User: How can a nanobody grip a surface where acidic side chains lie beside small polar residues and exposed hydrophobic ones? That is the problem at this site on 2-iminobutanoate/2-iminopropanoate deaminase from Paraburkholderia.

The target sequence is MEIQRVDAGARLSQAVKAGGLVFTVGQVATRTPGADVVTQVKDILDQIDGLLEKTGSSKELLVSATVYLADLAHFNDLNSVWDKWVVPGSTPARTTVHAQLLSPDYAVEIAVVAAAL

The starting nanobody is QVQLVESGGGLVQAGGSLRLSCAASGFTFSDYMMYWYRQAPGKEREWVAAISPDGGNARYADSVKGRFTISRDNAKNTVYLQMNSLKPEDTAVYYCNVRIKESAGTRKAYWGQGTQVTVSA

The two are predicted to dock like this:
Amino acid sequence: MEIQRVDAGARLSQAVKAGGLVFTVGQVATRTPGADVVTQVKDILDQIDGLLEKTGSSKELLVSATVYLADLAHFNDLNSVWDKWVVPGSTPARTTVHAQLLSPDYAVEIAVVAAAL
Amino acid sequence: QVQLVESGGGLVQAGGSLRLSCAASGFTFSDYMMYWYRQAPGKEREWVAAISPDGGNARYADSVKGRFTISRDNAKNTVYLQMNSLKPEDTAVYYCNVRIKESAGTRKAYWGQGTQVTVSA
């Protein structure tokens, strides 16, 4: 089985493709830290789009998504961006939970699994 | 300046075939995955097929798998959808789509005007 790694570092890779699937690391809003939730989710989803493209995948092929929210009050704001981004009829198995994230600058973290072309 | 122009739609009886084309301009076509979507009256736009930049790999929505084939000709900047064994449920406006990164952290979706496919019983 061939394993492709995107942006591999000493501790982790940003995405890994193996066995017809692509796994991303949990993405946080590295370009918009401290911004409102809507801005951070847009940042995160753009990063995910980029990682999926690099591995021969796209949001149409999502299988699973895990969303970590620092504050449950942001659920509707998350969904306002998510619902416009996700593809009707091709939505992933999404789990959303409350979690303390590693920095107070980040309100949301999202990891996905997708099928590859 | 990005343009996508669909053609080839029409009225066809169930069991028939149509071939859609999408002529693309204003971007480096061979760098991007291309997509077909459709929208039936009163329904949300739904994904139909995707094809890799080199044309070597494709994926399909379950509802069209085995009946539709996406292809591309990078020399002509054109993506195609061959639709066989058409059913009344396939009646929709068909759109081609591309997503292009225009600046760091920004990706924009472009859509054609669409082409109507009507499948009569």

Expert: It has to offer partners to the charged and polar groups it covers while shielding the hydrophobic ones from water. Every structure and effect here is computed, with no binding measurements behind it. Numbering is sequential along each chain, without an antibody scheme. Each mutant is built on, and compared with, the parent sequence, meaning the best design so far.

User: Does changing the binder's M to Q at position 33 and A to L at position 50 raise, lower or preserve binding?

Expert: It raises predicted binding, and this mutant becomes the parent sequence. In CDR1, M33 rests against target S57 and L117, whereas Q33 hydrogen-bonds to the S57 backbone. In CDR2, A50 has no lasting contact, but L50 reaches target L61 and L117. Either the polar pairing or the added hydrophobic cover could be responsible.

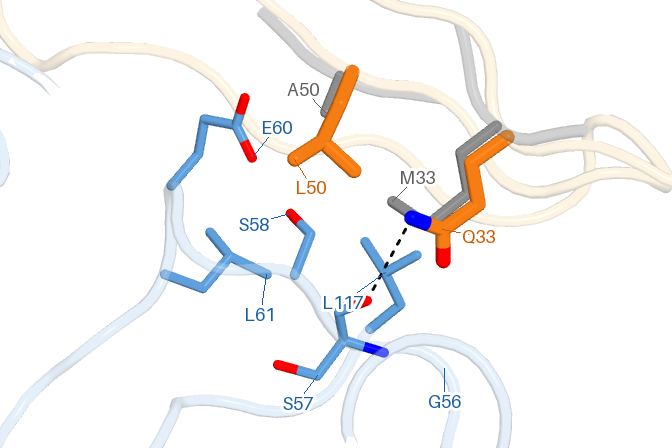
M to Q at position 33 and A to L at position 50 near target S57, L61 and L117, with old side chains gray, new ones orange and target residues blue. In every panel, a dashed line is a polar contact in that particular model; only those that persist from model to model count as bonds in the text.

User: With Q to E at position 33 and Y to L at position 35, is the complex more or less stable?

Expert: Much less stable in the prediction, with no reliable binding arrangement. Glutamate lacks the amide donor that Q33 can offer the target's S57 backbone, and leucine removes the CDR1 ring lying against target S58 and E60. Either loss may matter.

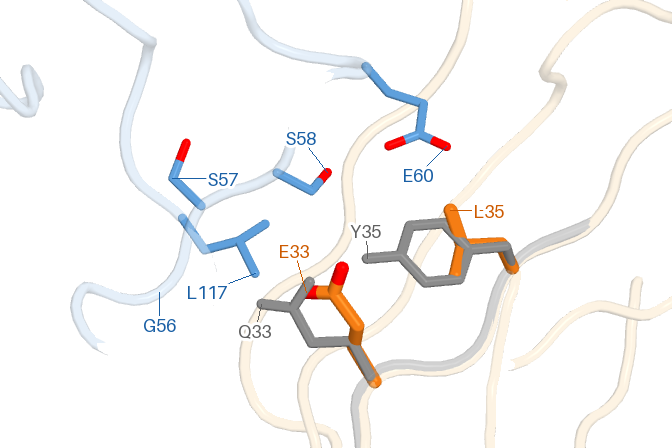
Q to E at position 33 and Y to L at position 35, overlaid on the parent's pose near target S57, S58 and E60.

User: What's the likely effect of N to F at position 57?

Expert: A predicted loss in binding. The binder's N57, in CDR2, sits against target L117, while F57 lies against target G56. Binder L50 also loses L117, and binder R59 loses its hydrogen bond to the target's A116 backbone, suggesting that the ring unsettles its neighbours.

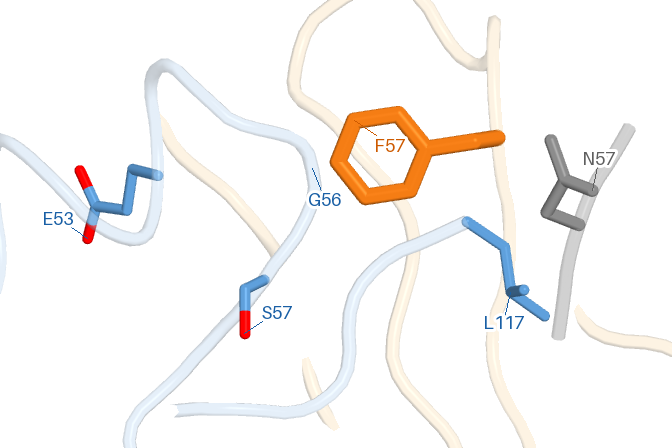
N to F at position 57, with target G56 and L117.

User: What does A to V at position 58 do to binding?

Expert: It lowers predicted binding. The binder's A58, in CDR2, only grazes target L117, and valine makes no persistent contact. That small difference leaves the loss largely unexplained.

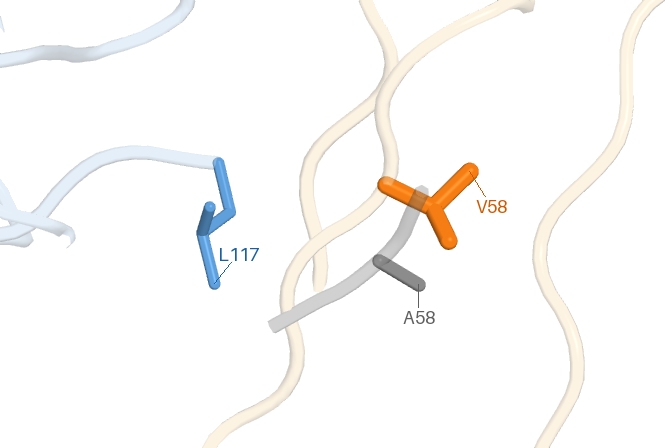
A to V at position 58, with target L117.

User: How stable is the complex with L to A at position 50 and A to P at position 58?

Expert: Far less stable, as modelled. Binder A50 keeps target L117 but loses L61, and P58 gives up alanine's light touch on L117. A few new contacts nearby evidently don't compensate. Reduced hydrophobic cover may hurt, as may proline's constraint on the backbone.

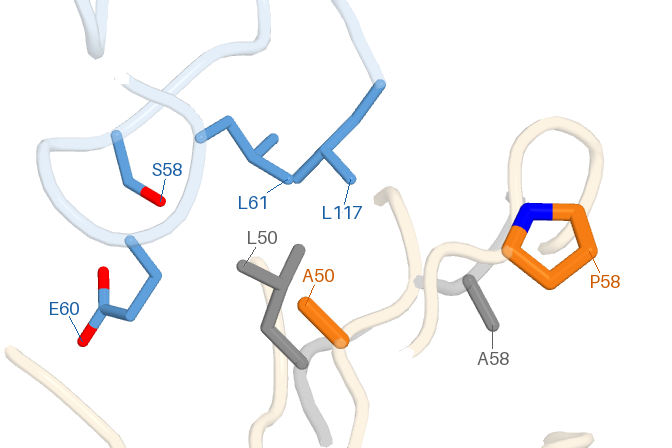
L to A at position 50 and A to P at position 58, with target L61 and L117.

User: What should I expect from Y to L at position 32?

Expert: A predicted gain, so this becomes the parent sequence. In CDR1, Y32 just brushes target E53, and L32 has no regular contact. Binder Y35 gains a hydrogen bond to target S58, but that bond also appears in mutants that fare worse, so it is an incomplete explanation.

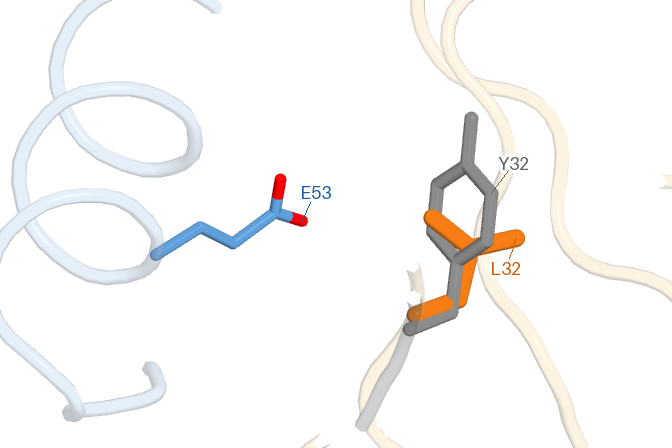
Y to L at position 32, with target E53.

User: Do Y to K at position 35 and R to N at position 107 raise, lower or preserve binding?

Expert: They lower predicted binding. Binder K35 keeps the hydrogen bond to target S58 and adds a salt bridge with E60, while binder R99 switches from E60 to target D49. In CDR3, R107 forms salt bridges with D46 and E53 on a target helix and lies against D49. N107 manages only a hydrogen bond to the D46 backbone, plausibly because it is short and uncharged.

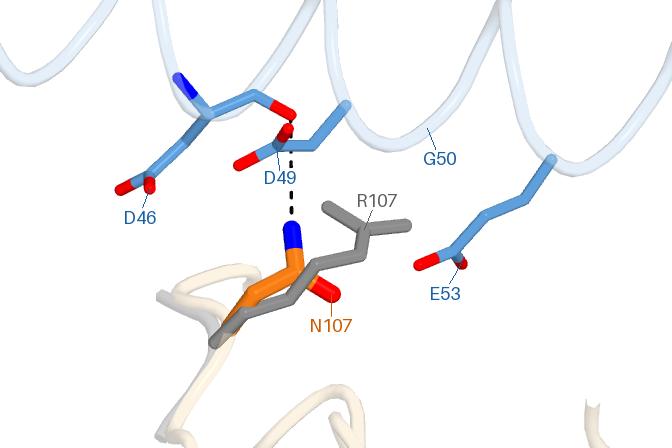
R to N at position 107, with target D46, D49 and E53.

User: Is the complex more or less stable with Y to K at position 35 and R to K at position 59?

Expert: About equally stable in the prediction, and the parent sequence stays. Binder K35 again pairs with target E60. Binder K59, in CDR2, keeps arginine's contacts with target L61 and L117 but loses the bond to the A116 backbone. This points toward position 107 as the previous mutant's problem, although the two lysines could be offsetting each other here.

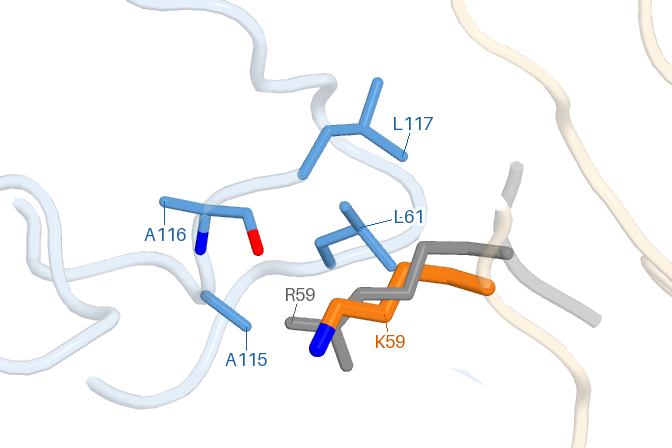
R to K at position 59, with target L61, A116 and L117.

User: What's the likely effect of R to L at position 99 and G to S at position 105?

Expert: A large predicted loss, leaving no dependable pose. Both sit in CDR3. Leucine cannot replace R99's salt bridge with target E60, while serine may restrict the backbone through which G105 hydrogen-bonds to target R31. Their effects can't be separated.

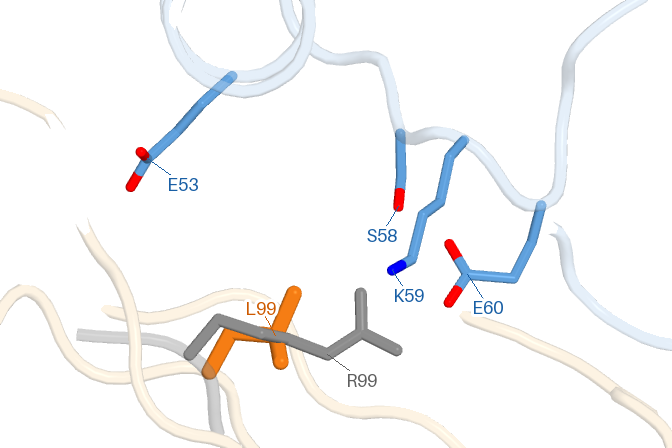
R to L at position 99, with target K59 and E60.

User: What happens to binding with I to V at position 100 and A to T at position 104?

Expert: Predicted binding rises, and both changes enter the parent sequence. Neither CDR3 position contacts the target consistently, before or after. Binder T106 now meets target D46, and R107 gains contact with target G50, though it loses one hydrogen bond to D46 and nears the positive target R31. The benefit may come from the loop settling differently.

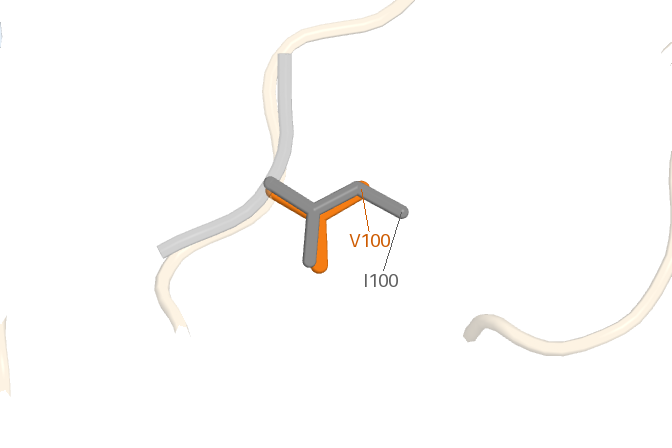
I to V at position 100, with no target residue close enough to show.

User: Would R to F at position 107 make the complex more or less stable?

Expert: Far less stable by prediction, with no convincing placement of the binder. R107 lies along target D49 and G50 and pairs with E53. Phenylalanine supplies bulk without charge, so, together with the asparagine mutant, this suggests that the acidic helix favors a long, positive side chain.

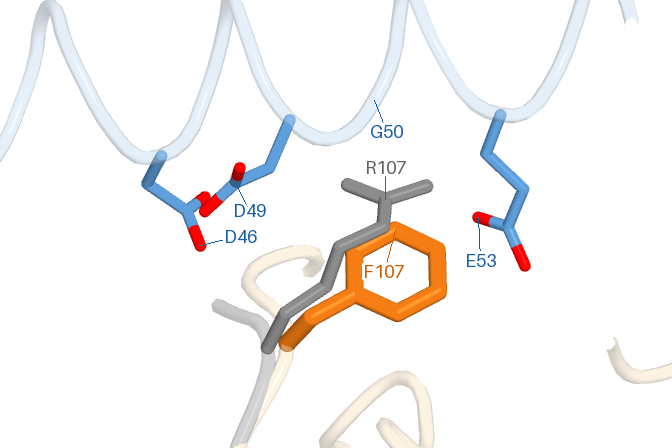
R to F at position 107, overlaid on the parent's pose near target D46, D49, G50 and E53.

User: What's likely with Q to Y at position 33 and L to W at position 50?

Expert: A large loss in predicted binding, and the pose becomes uncertain. In the parent sequence, both binder residues touch target L117, with Q33 also bonding to the S57 backbone and L50 covering L61. Two large rings may overcrowd this space, though either alone could be the cause.

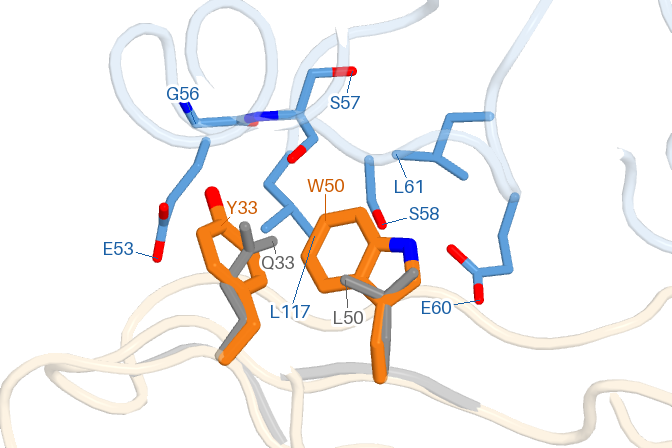
Q to Y at position 33 and L to W at position 50, overlaid on the parent's pose near target S57, L61 and L117.

User: Does L in place of N at position 57 raise, lower or preserve binding?

Expert: It lowers predicted binding. Leucine touches target L117 just as asparagine does, while binder R107 loses target G50 and binder R99 approaches the like-charged target K59. The local contacts give no clear reason, but neither hydrophobic replacement improves on asparagine.

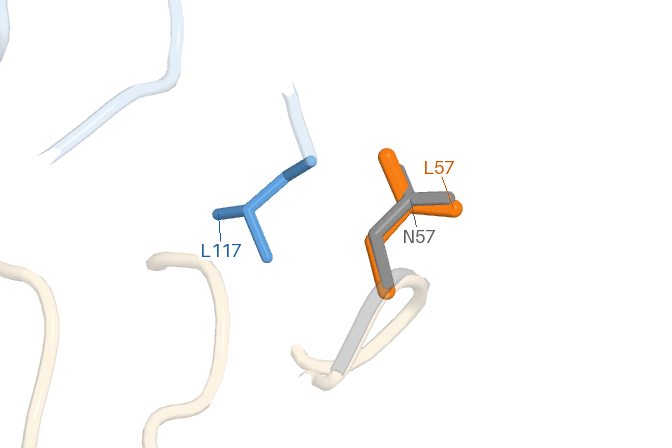
N to L at position 57, with target L117.

User: How does T to Q at position 106 affect the complex's stability?

Expert: It is predicted to be about equally stable, so threonine stays. In CDR3, T106 rests on target D46, whereas Q106 hardly reaches it. That contact apparently contributes little.

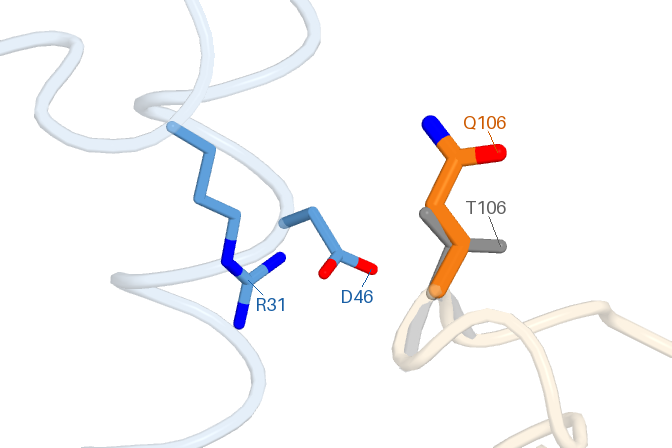
T to Q at position 106, with target R31 and D46.

User: What's the likely effect of Q to R at position 33 and N to K at position 57?

Expert: A predicted loss. Binder R33 keeps glutamine's contacts and adds target S58, and K57 adds a hydrogen bond to the target's L117 backbone. However, binder T106 loses target D46, and R107 loses D49 and G50. The longer side chains may gain locally while easing CDR3 away from the helix.

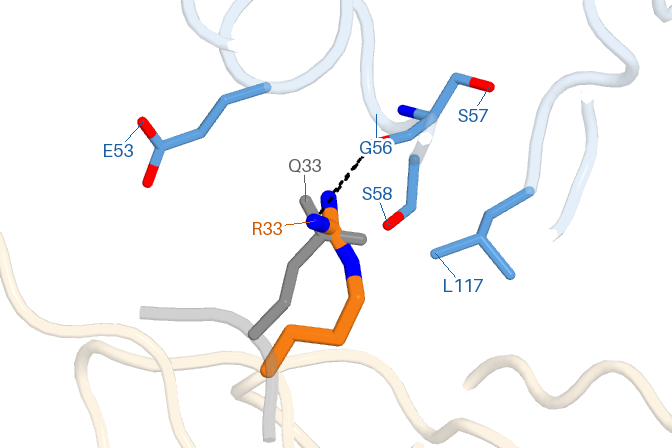
Q to R at position 33, with target S57, S58 and L117.

User: Do R to Y at position 99 and R to E at position 107 raise, lower or preserve binding?

Expert: They sharply lower predicted binding, and no credible pose emerges. The binder gives up its salt bridges from R99 to target E60 and from R107 to target E53. E107 would also bring negative charge to an acidic helix, making repulsion a plausible contributor.

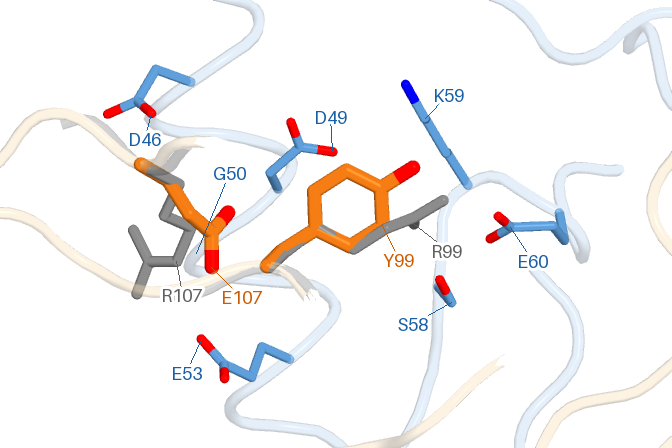
R to Y at position 99 and R to E at position 107, overlaid on the parent's pose near target D46, D49, E53 and E60.

User: Which design comes out best?

Expert: The one carrying L32, Q33, L50, V100 and T104. Its modelled interface is confident, and it is predicted to bind far better than the start.

Its sequence is QVQLVESGGGLVQAGGSLRLSCAASGFTFSDLQMYWYRQAPGKEREWVALISPDGGNARYADSVKGRFTISRDNAKNTVYLQMNSLKPEDTAVYYCNVRVKESTGTRKAYWGQGTQVTVSA

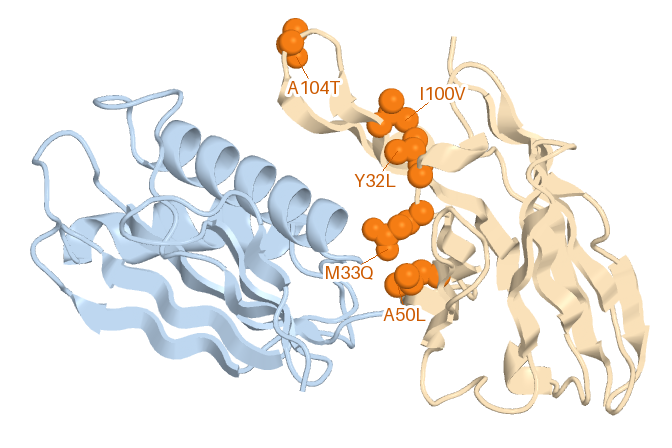
The whole final complex, with the target pale blue, the binder pale orange and side chains that differ from the start as orange spheres.

User: What does this target want from a binder?

Expert: The predictions favor positive charge facing its acids, with binder R107 at target E53 and R99 at E60, although R99 is never changed alone. Binder Y35 and framework Y37 also meet E60, and lysine appears tolerable at position 35. Around target L61 and L117, they favor moderate hydrophobic bulk from binder L50, supported by R59 and framework W47. Nearby, the preferred binder residues are Q33, bonding to the target's S57 backbone, and the small N57 and A58.

The predictions argue against uncharged or acidic replacements at position 107, hydrophobic or longer side chains at 57, valine at 58, and large rings at 33 and 50 together. Extra local contacts need not improve predicted binding, while changes off the interface can, so each change is best judged across the whole site.